Researcher: The target is a bacterial DUF2795 domain-containing protein: MAKANPVEIQKNLKGIDYPASKEKLVKHAQKQGADRKVLSLLEQLPDDEEFDNPTDVNKAIGEIE

The starting binder is an antibody Fv, numbered sequentially along each chain: VH: QVQLQQSGAELARPGASVKLSCKASGYTFTDYEMQWLKQRPGQGLEWIGAINPYIDITKFTQKFKDKATLTADKSSTTAYMQLSSLASEDSAVYYCARREKKSIALKYWGQGTTLTVSS VL: QAVVTQESALTTSPGETVTLTCRSSTGDSKLLRKSNWVQEKPDHLFTGLIGGASNRLPGVPARFSGSLIGDKAALIITGAQTEDEAIYFCALVQLNYYVFGGGTKLTVL

Co-folded model of the target and the binder:
């Protein structure tokens, strides 16, 4: 069950270079001023994976359900 | 050299609260998630939860979400766990452990803090 | 929610190869690939040995290895030593949450 708006998530990841780890996504989003709801969702992503593009990030967040 | 130094043993009465500490050194504190675990005599390990000190976001098992509160102080590189409404089942040794990034293993552990809850 | 099962105790002798196993109640191979092994020595001395099923952590002696065997994660000690007498915990990681087995007490006689 995804709780996040994909548009809101990607807004906070604008300008990031892929591939990106969860750590890179979270740090980038924090620097972009993402609210805690977005940061909390990114933090739930698997730490042992890299994401190749924005679509893969959104897909992974959707699978946290 | 990575080191996690936990606070000393605690003796508490039922219904009280206690705050346990885990002082980290030898690495950049905000780069790693800190885990908290419980071990009762004759029991295995239970994962309580974790805090990411970079963003102050916490995670808990359902069992501990109303029992434990996790915080982190970046300036002292210290993680804290407060346990509330103490009962006899809270008597245990509590550990902090650092999560490694890629392997997500728990390589480095604190020495443990023994909590005894007795009437 | 997965339940992690380990042998409660195993006995071996110095120089022997011993295999400790770890299984998930669901049999989910994805969880086994994220398995971790932790050693508890006397006086509450914990250290991580293996992550990601097979990745030996820095400083861990080469006699320790991890693998997937059938529906189990395995910790293999090749040429056990007396100092390997300890409790070994398997943990599986589900969405960054750890689920521990009950631990295997290894006796080296």
């Amino acid at each position: 069950m995804a709780k996040a708006n994909p548009v809101e998530i990607q807004k906070n990841l604008k300008g990031i270079d892929y591939p990106a780890s969860k750590e890179k996504l979270v740090k980038h989003a924090q620097k972009q001023g993402a609210d805690r709801k977005v940061l909390s969702l990114l933090e739930q992503l698997p730490d042992d994976e890299e994401f190749d593009n924005p679509t893969d990030v959104n897909k992974a967040i959707g699978e946290i359900e | 050299q990575v080191q996690l130094q936990q606070s000393g043993a605690e003796l508490a009465r039922p219904g009280a609260s206690v705050k346990l500490s885990c002082k980290a050194s030898g690495y950049t504190f905000t780069d790693y998630e800190m885990q908290w675990l419980k071990q009762r005599p004759g029991q295995g390990l239970e994962w309580i939860g974790a805090i990411n000190p970079y963003i102050d976001i916490t995670k808990f098992t359902q069992k501990f979400k109303d029992k434990a509160t996790l915080t982190a102080d970046k300036s002292s590189t210290t993680a804290y766990m407060q346990l509330s409404s103490l009962a006899s089942e809270d008597s245990a040794v509590y550990y902090c452990a650092r999560r490694e990034k890629k392997s997500i293993a728990l390589k480095y552990w604190g020495q443990g803090t023994t909590l005894t809850v007795s009437s | 929610q997965a339940v992690v099962t380990q042998e409660s105790a195993l006995t071996t002798s110095p120089g022997e190869t011993v295999t400790l196993t770890c299984r998930s109640s669901t049999g989910d191979s994805k969880l086994l690939r994220k398995s971790n092994w932790v050693q508890e020595k006397p006086d509450h001395l914990f250290t991580g040995l293996i992550g990601g099923a097979s990745n030996r952590l820095p400083g861990v002696p080469a006699r320790f290895s991890g693998s997937l065997i059938g529906d189990k994660a395995a910790l293999i000690i090749t040429g056990a030593q007396t100092e390997d007498e300890a409790i070994y915990f398997c943990a599986l990681v589900q969405l960054n949450y750890y689920v521990f087995g009950g631990g295997t007490k290894l006796t080296v006689l």

Where do they meet?

Modeller: The structures are modelled, so read every effect on binding as a prediction rather than a measurement. Binder residues carry a VH or VL label, and the rest belong to the target. CDR-H2 lies across a helical surface that includes Val26, Lys27, Gln30, Arg36, Leu39, Ser40 and Glu43. CDR-H3 and the VL loops reach an adjoining target loop bearing Asp47, Asp48 and Glu49.

Researcher: What does VH p.Asn52Val do? That CDR-H2 asparagine rests against Glu43 and hydrogen-bonds to it.

Modeller: Computed binding goes down, and the starting design remains the template, the best so far. The variant has no reliable placement, but valine's side chain cannot donate a hydrogen bond, which probably matters beside a carboxylate.

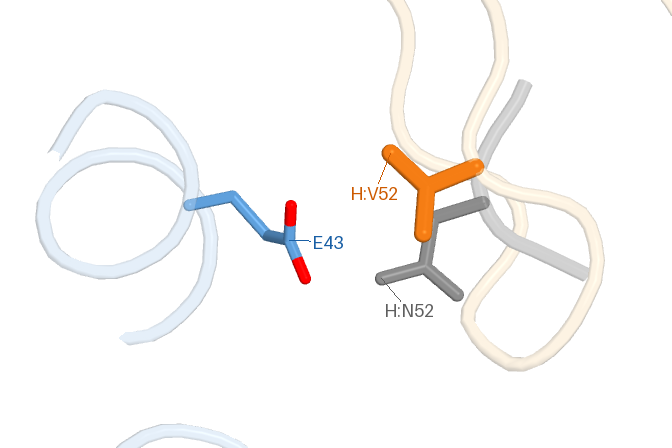
VH p.Asn52Val beside target Glu43, with the old side chain gray, the new one orange and target residues blue. Throughout, dashed lines are the polar contacts of just the one model drawn; the text follows the consensus of the predictions, so the two can differ.

Researcher: VH Tyr54, in the same loop, lies against Lys27 and Gln30. What about VH p.Tyr54Asp?

Modeller: It is predicted to bind worse, with an uncertain pose. Aspartate might attract Lys27, but is probably too small to replace the ring's broad contact.

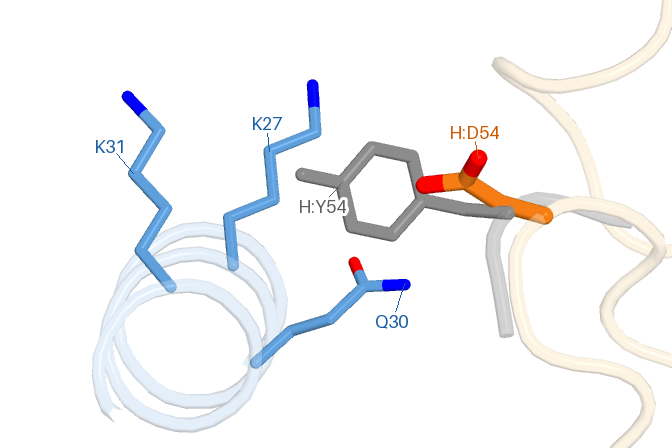
VH p.Tyr54Asp with target Lys27, Gln30 and Lys31.

Researcher: And VH p.Tyr54Phe, at that same contact?

Modeller: Computed binding is about level, so the template keeps tyrosine. Phenylalanine still touches Lys27 and Gln30, suggesting that the ring does the work and the hydroxyl is dispensable.

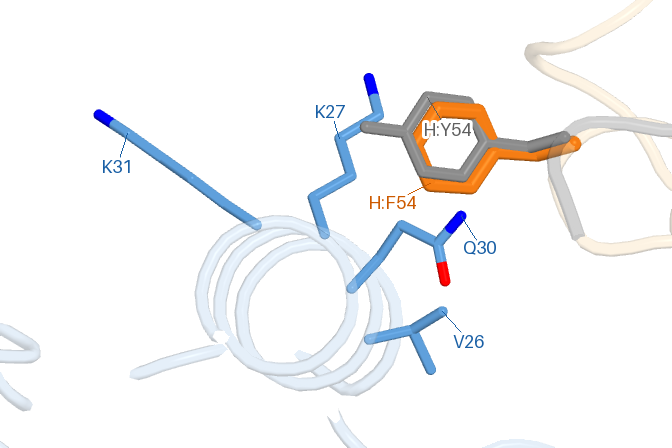
VH p.Tyr54Phe with target Val26, Lys27, Gln30 and Lys31.

Researcher: How does VH p.Asn52His fare, replacing the hydrogen-bond partner of Glu43?

Modeller: It is predicted to destabilize the complex greatly, leaving no dependable binding mode. Histidine can donate a hydrogen bond, but its ring may not fit. Taken with valine, this suggests the position needs both polarity and compactness.

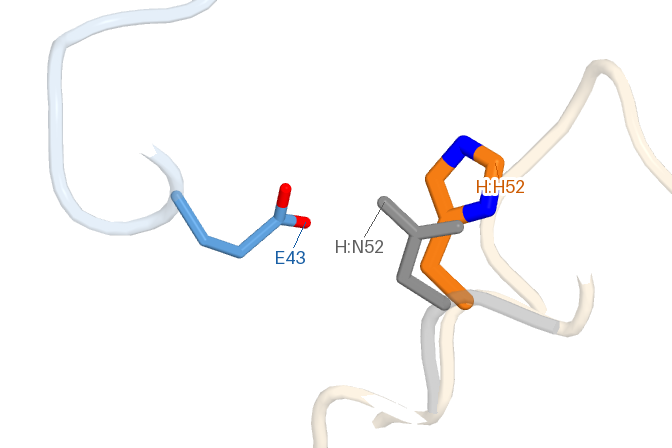
VH p.Asn52His overlaid on the template's pose, beside target Glu43.

Researcher: VL p.Ala53Thr changes a CDR-L2 residue with no persistent target contact. Does it matter?

Modeller: It is expected neither to help nor to hurt, and is not kept. Threonine also makes no lasting contact, so its hydroxyl presumably has no target partner.

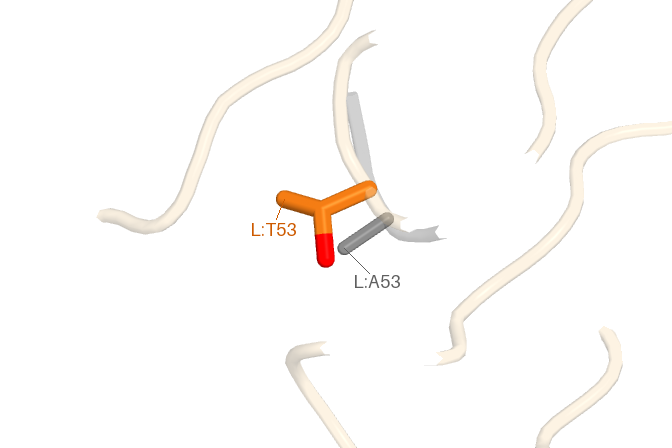
VL p.Ala53Thr, with no target residue near enough to draw.

Researcher: VH Ile57 in CDR-H2 nestles against Leu39, Ser40 and Glu43. What happens with VH p.Ile57Gln?

Modeller: Computed binding goes down sharply, and the new contacts cannot be assigned. A flexible, polar amide is probably a poor cover for the nonpolar surface around Leu39.

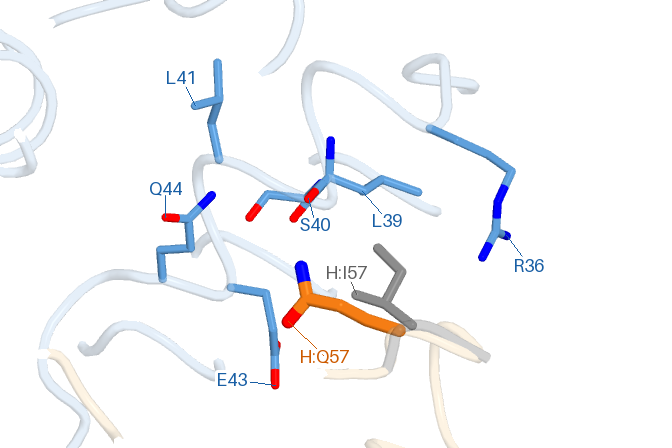
VH p.Ile57Gln overlaid on the template's pose, with target Arg36, Leu39, Ser40 and Glu43.

Researcher: Take VH p.Asp56Tyr/p.Lys59Asp. VH Asp56 has a backbone hydrogen bond with Arg36, while VH Lys59 sits near the similarly charged Lys22.

Modeller: The pair is expected to hurt badly, and no convincing pose emerges. Any relief of repulsion is apparently outweighed. Tyrosine might disturb CDR-H2, or the new aspartate might repel Glu43, but the effects cannot be separated.

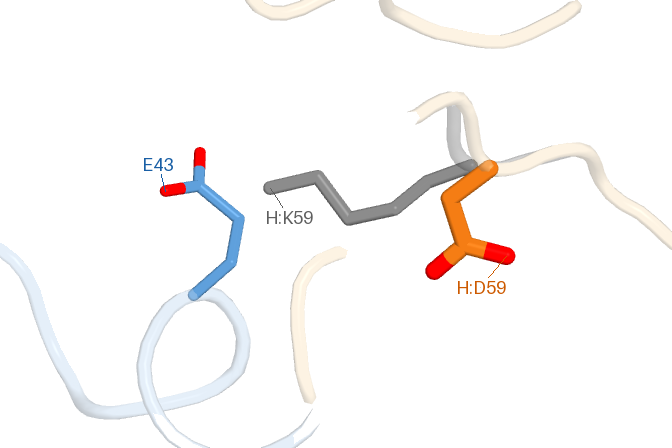
VH p.Lys59Asp overlaid on the template's pose, near target Glu43.

Researcher: What of VH p.Ile57Leu, back at the contact with Leu39, Ser40 and Glu43?

Modeller: This variant is predicted to bind worse, though the loss is smaller than with glutamine. Its placement is uncertain. Hydrophobicity seems to be only part of the requirement, with isoleucine's branching close to the backbone probably supplying the fit.

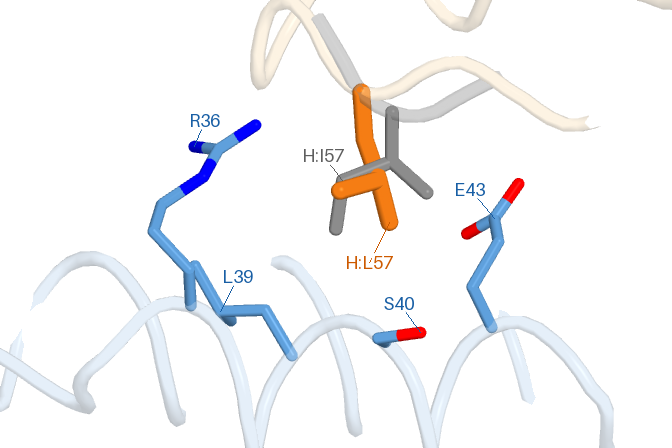
VH p.Ile57Leu with target Arg36, Leu39, Ser40 and Glu43.

Researcher: Consider VH p.Glu33Lys/VL p.Lys34Arg. The CDR-H1 glutamate lies near Glu43 and Asp47, and the CDR-L1 lysine touches Asp48 and forms a salt bridge with it.

Modeller: Together they are predicted to stabilize the complex, and both enter the template. VH Lys33 forms salt bridges with Glu43 and Asp47, although it lies near Lys22. VL Arg34 keeps the Asp48 bridge and adds one to Glu49. Elsewhere, VH Ile57 gains contact with Arg36, and VL Asn96 loses its hydrogen bond to the Gln44 backbone. Better charge matching is the likely reason, but neither mutation can be credited alone.

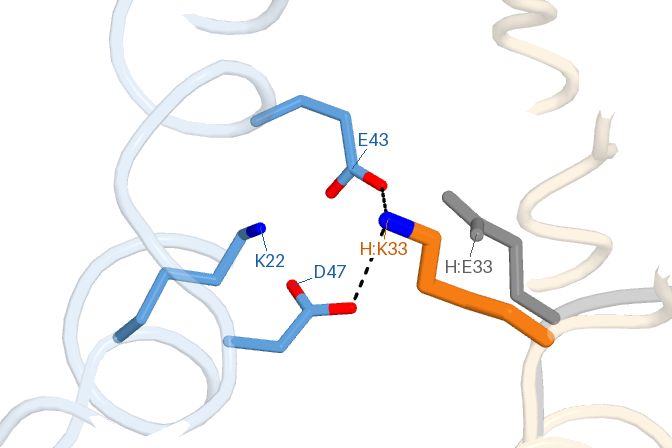
VH p.Glu33Lys with target Lys22, Glu43 and Asp47.

Researcher: And VH p.Ile55Glu/p.Ile57Ser? VH Ile55 touches Val26, Gln30 and Glu43, with a backbone hydrogen bond to Arg36. VH Ile57 now meets Arg36, Leu39, Ser40 and Glu43.

Modeller: Computed binding goes far down, with no trustworthy arrangement. Both nonpolar side chains are gone, and the glutamate may also repel Glu43.

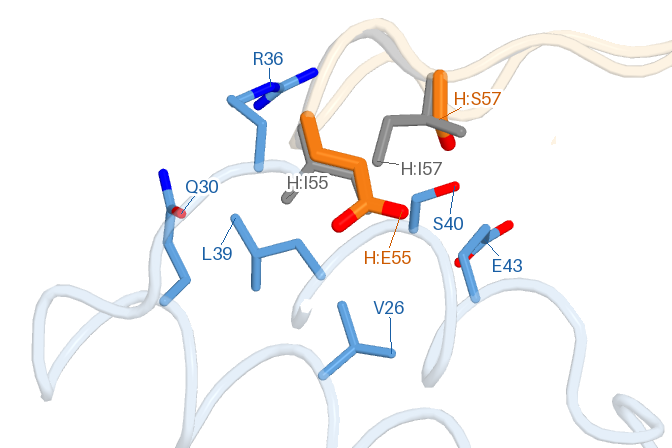
VH p.Ile55Glu/p.Ile57Ser overlaid on the template's pose, with target Val26, Gln30, Leu39 and Glu43.

Researcher: VH p.Ile57Tyr/VL p.Arg34Asn alters the isoleucine over Leu39 and the arginine bridging Asp48 and Glu49. What follows?

Modeller: The variant is predicted to bind much worse, and its pose is unresolved. Tyrosine may crowd the helix, while short, neutral asparagine cannot form salt bridges. Either or both could be responsible.

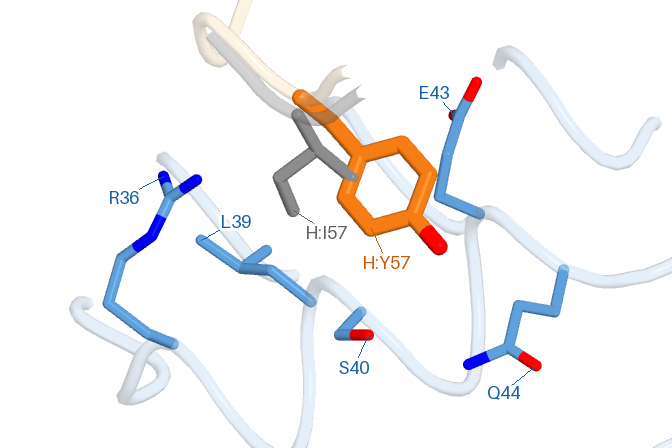
VH p.Ile57Tyr with target Arg36, Leu39, Ser40, Glu43 and Gln44.

Researcher: What about VL p.Gln94His, in CDR-L3? The glutamine has no consistent contact with the target.

Modeller: Computed binding goes up, and histidine joins the template. It has no consistent contact either, though nearby VL Asn96 now touches Pro46. A shift in the loop is possible, but the contacts do not clearly explain the gain.

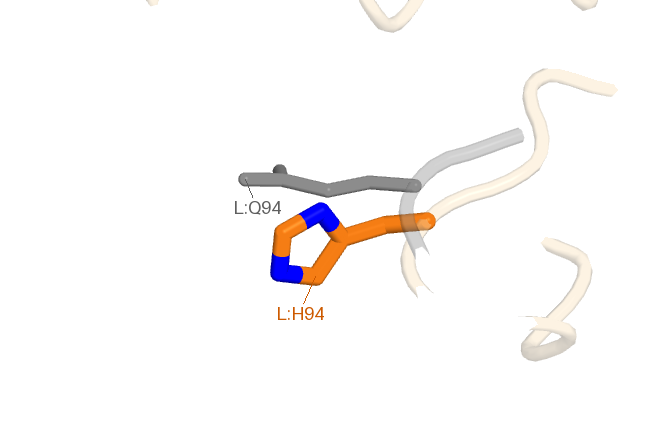
VL p.Gln94His, with no target residue near enough to draw.

Researcher: VH p.Ile55Leu/p.Ile57Gln replaces the isoleucines lying against Val26, Leu39 and their neighbours. How does it compare?

Modeller: It is predicted to destabilize the complex severely, with no settled geometry. The glutamine was already very costly alone in an earlier template, so this says little about the leucine.

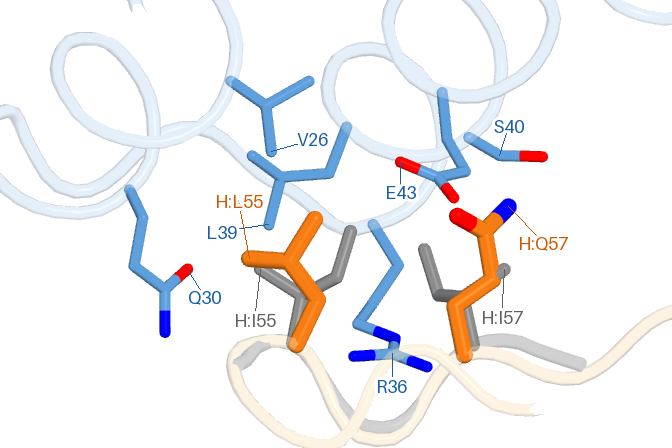
VH p.Ile55Leu/p.Ile57Gln overlaid on the template's pose, with target Val26, Gln30, Leu39 and Glu43.

Researcher: In CDR-H3, VH Arg99 lies against Asp47 and forms a salt bridge with it. What does VH p.Arg99Gln do?

Modeller: It is expected to help greatly, and is carried forward. Glutamine stays against Asp47 and hydrogen-bonds to it. Since VH Lys33 already pairs with that aspartate, a neutral donor may satisfy it without crowding positive charges together. The contacts alone do not account for so large a gain.

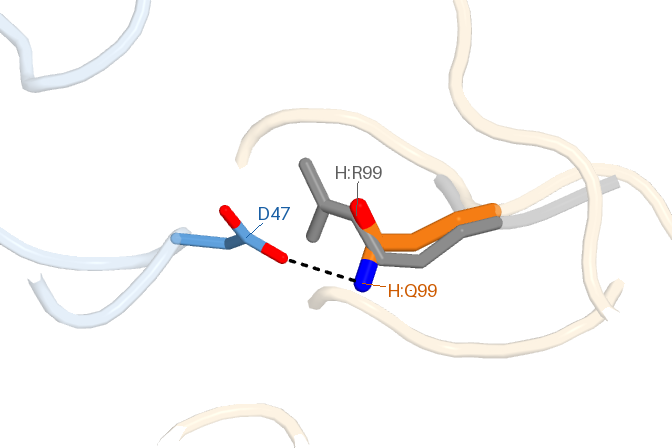
VH p.Arg99Gln beside target Asp47.

Researcher: And VH p.Tyr54Arg, where the ring meets Lys27 and Gln30?

Modeller: Computed binding goes down steeply. Arginine still touches Lys27 and has a backbone hydrogen bond with Gln30, but it puts a positive charge beside that lysine. Repulsion probably compounds the loss of the ring.

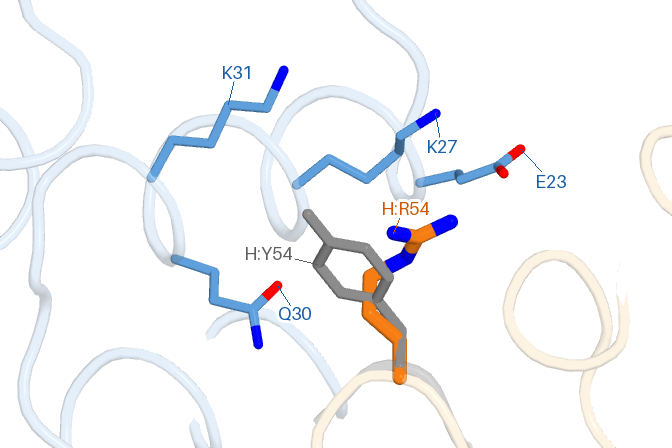
VH p.Tyr54Arg with target Glu23, Lys27, Gln30 and Lys31.

Researcher: What about VH p.Ile55Arg, at the contact with Val26, Gln30, Arg36 and Glu43?

Modeller: That is expected to hurt a great deal, and the binder cannot be placed reliably. A long, charged side chain probably fits poorly against Val26 and may be repelled by Arg36.

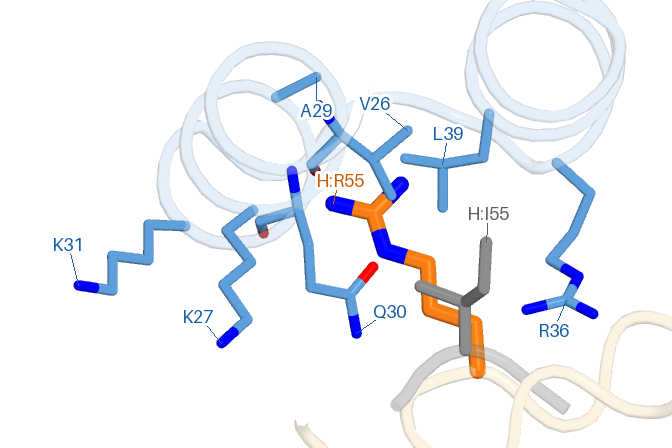
VH p.Ile55Arg overlaid on the template's pose, with target Val26, Gln30, Arg36 and Leu39.

Researcher: Which design is best overall?

Modeller: The one carrying VH p.Glu33Lys/p.Arg99Gln and VL p.Lys34Arg/p.Gln94His, which has a confidently modelled interface and is predicted to bind far better than the start: VH: QVQLQQSGAELARPGASVKLSCKASGYTFTDYKMQWLKQRPGQGLEWIGAINPYIDITKFTQKFKDKATLTADKSSTTAYMQLSSLASEDSAVYYCARQEKKSIALKYWGQGTTLTVSS VL: QAVVTQESALTTSPGETVTLTCRSSTGDSKLLRRSNWVQEKPDHLFTGLIGGASNRLPGVPARFSGSLIGDKAALIITGAQTEDEAIYFCALVHLNYYVFGGGTKLTVL

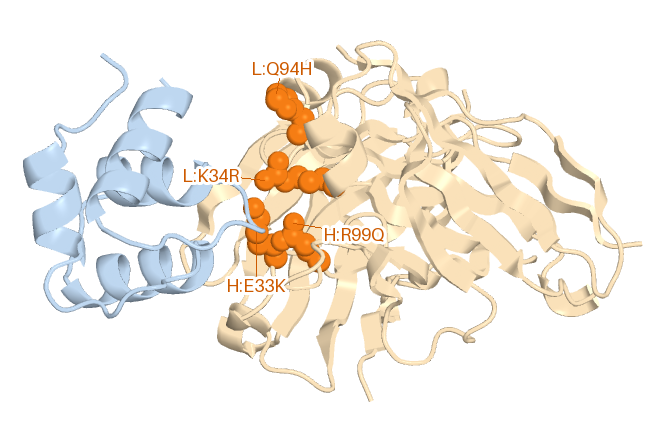
The final complex, with the target pale blue, the binder pale orange and the mutated side chains as orange spheres.

Researcher: So what does this target want from a binder?

Modeller: Against the helices, the predictions favor a closely fitted CDR-H2: compact VH Asn52 donating a hydrogen bond to Glu43, tyrosine or phenylalanine at VH 54 against Lys27 and Gln30, and isoleucines at VH 55 and 57 covering Val26 and Leu39. They argue against charge at VH 54, arginine at VH 55, and polar or differently branched side chains at VH 57.

Around Glu43 and the acidic loop, they favor VH Lys33 and VL Arg34 as a pair and, with those present, neutral glutamine over arginine at VH 99. Histidine at VL 94 is also preferred, perhaps indirectly. The predicted pattern is to match the target's carboxylates while avoiding a pile-up of positive charge at Asp47.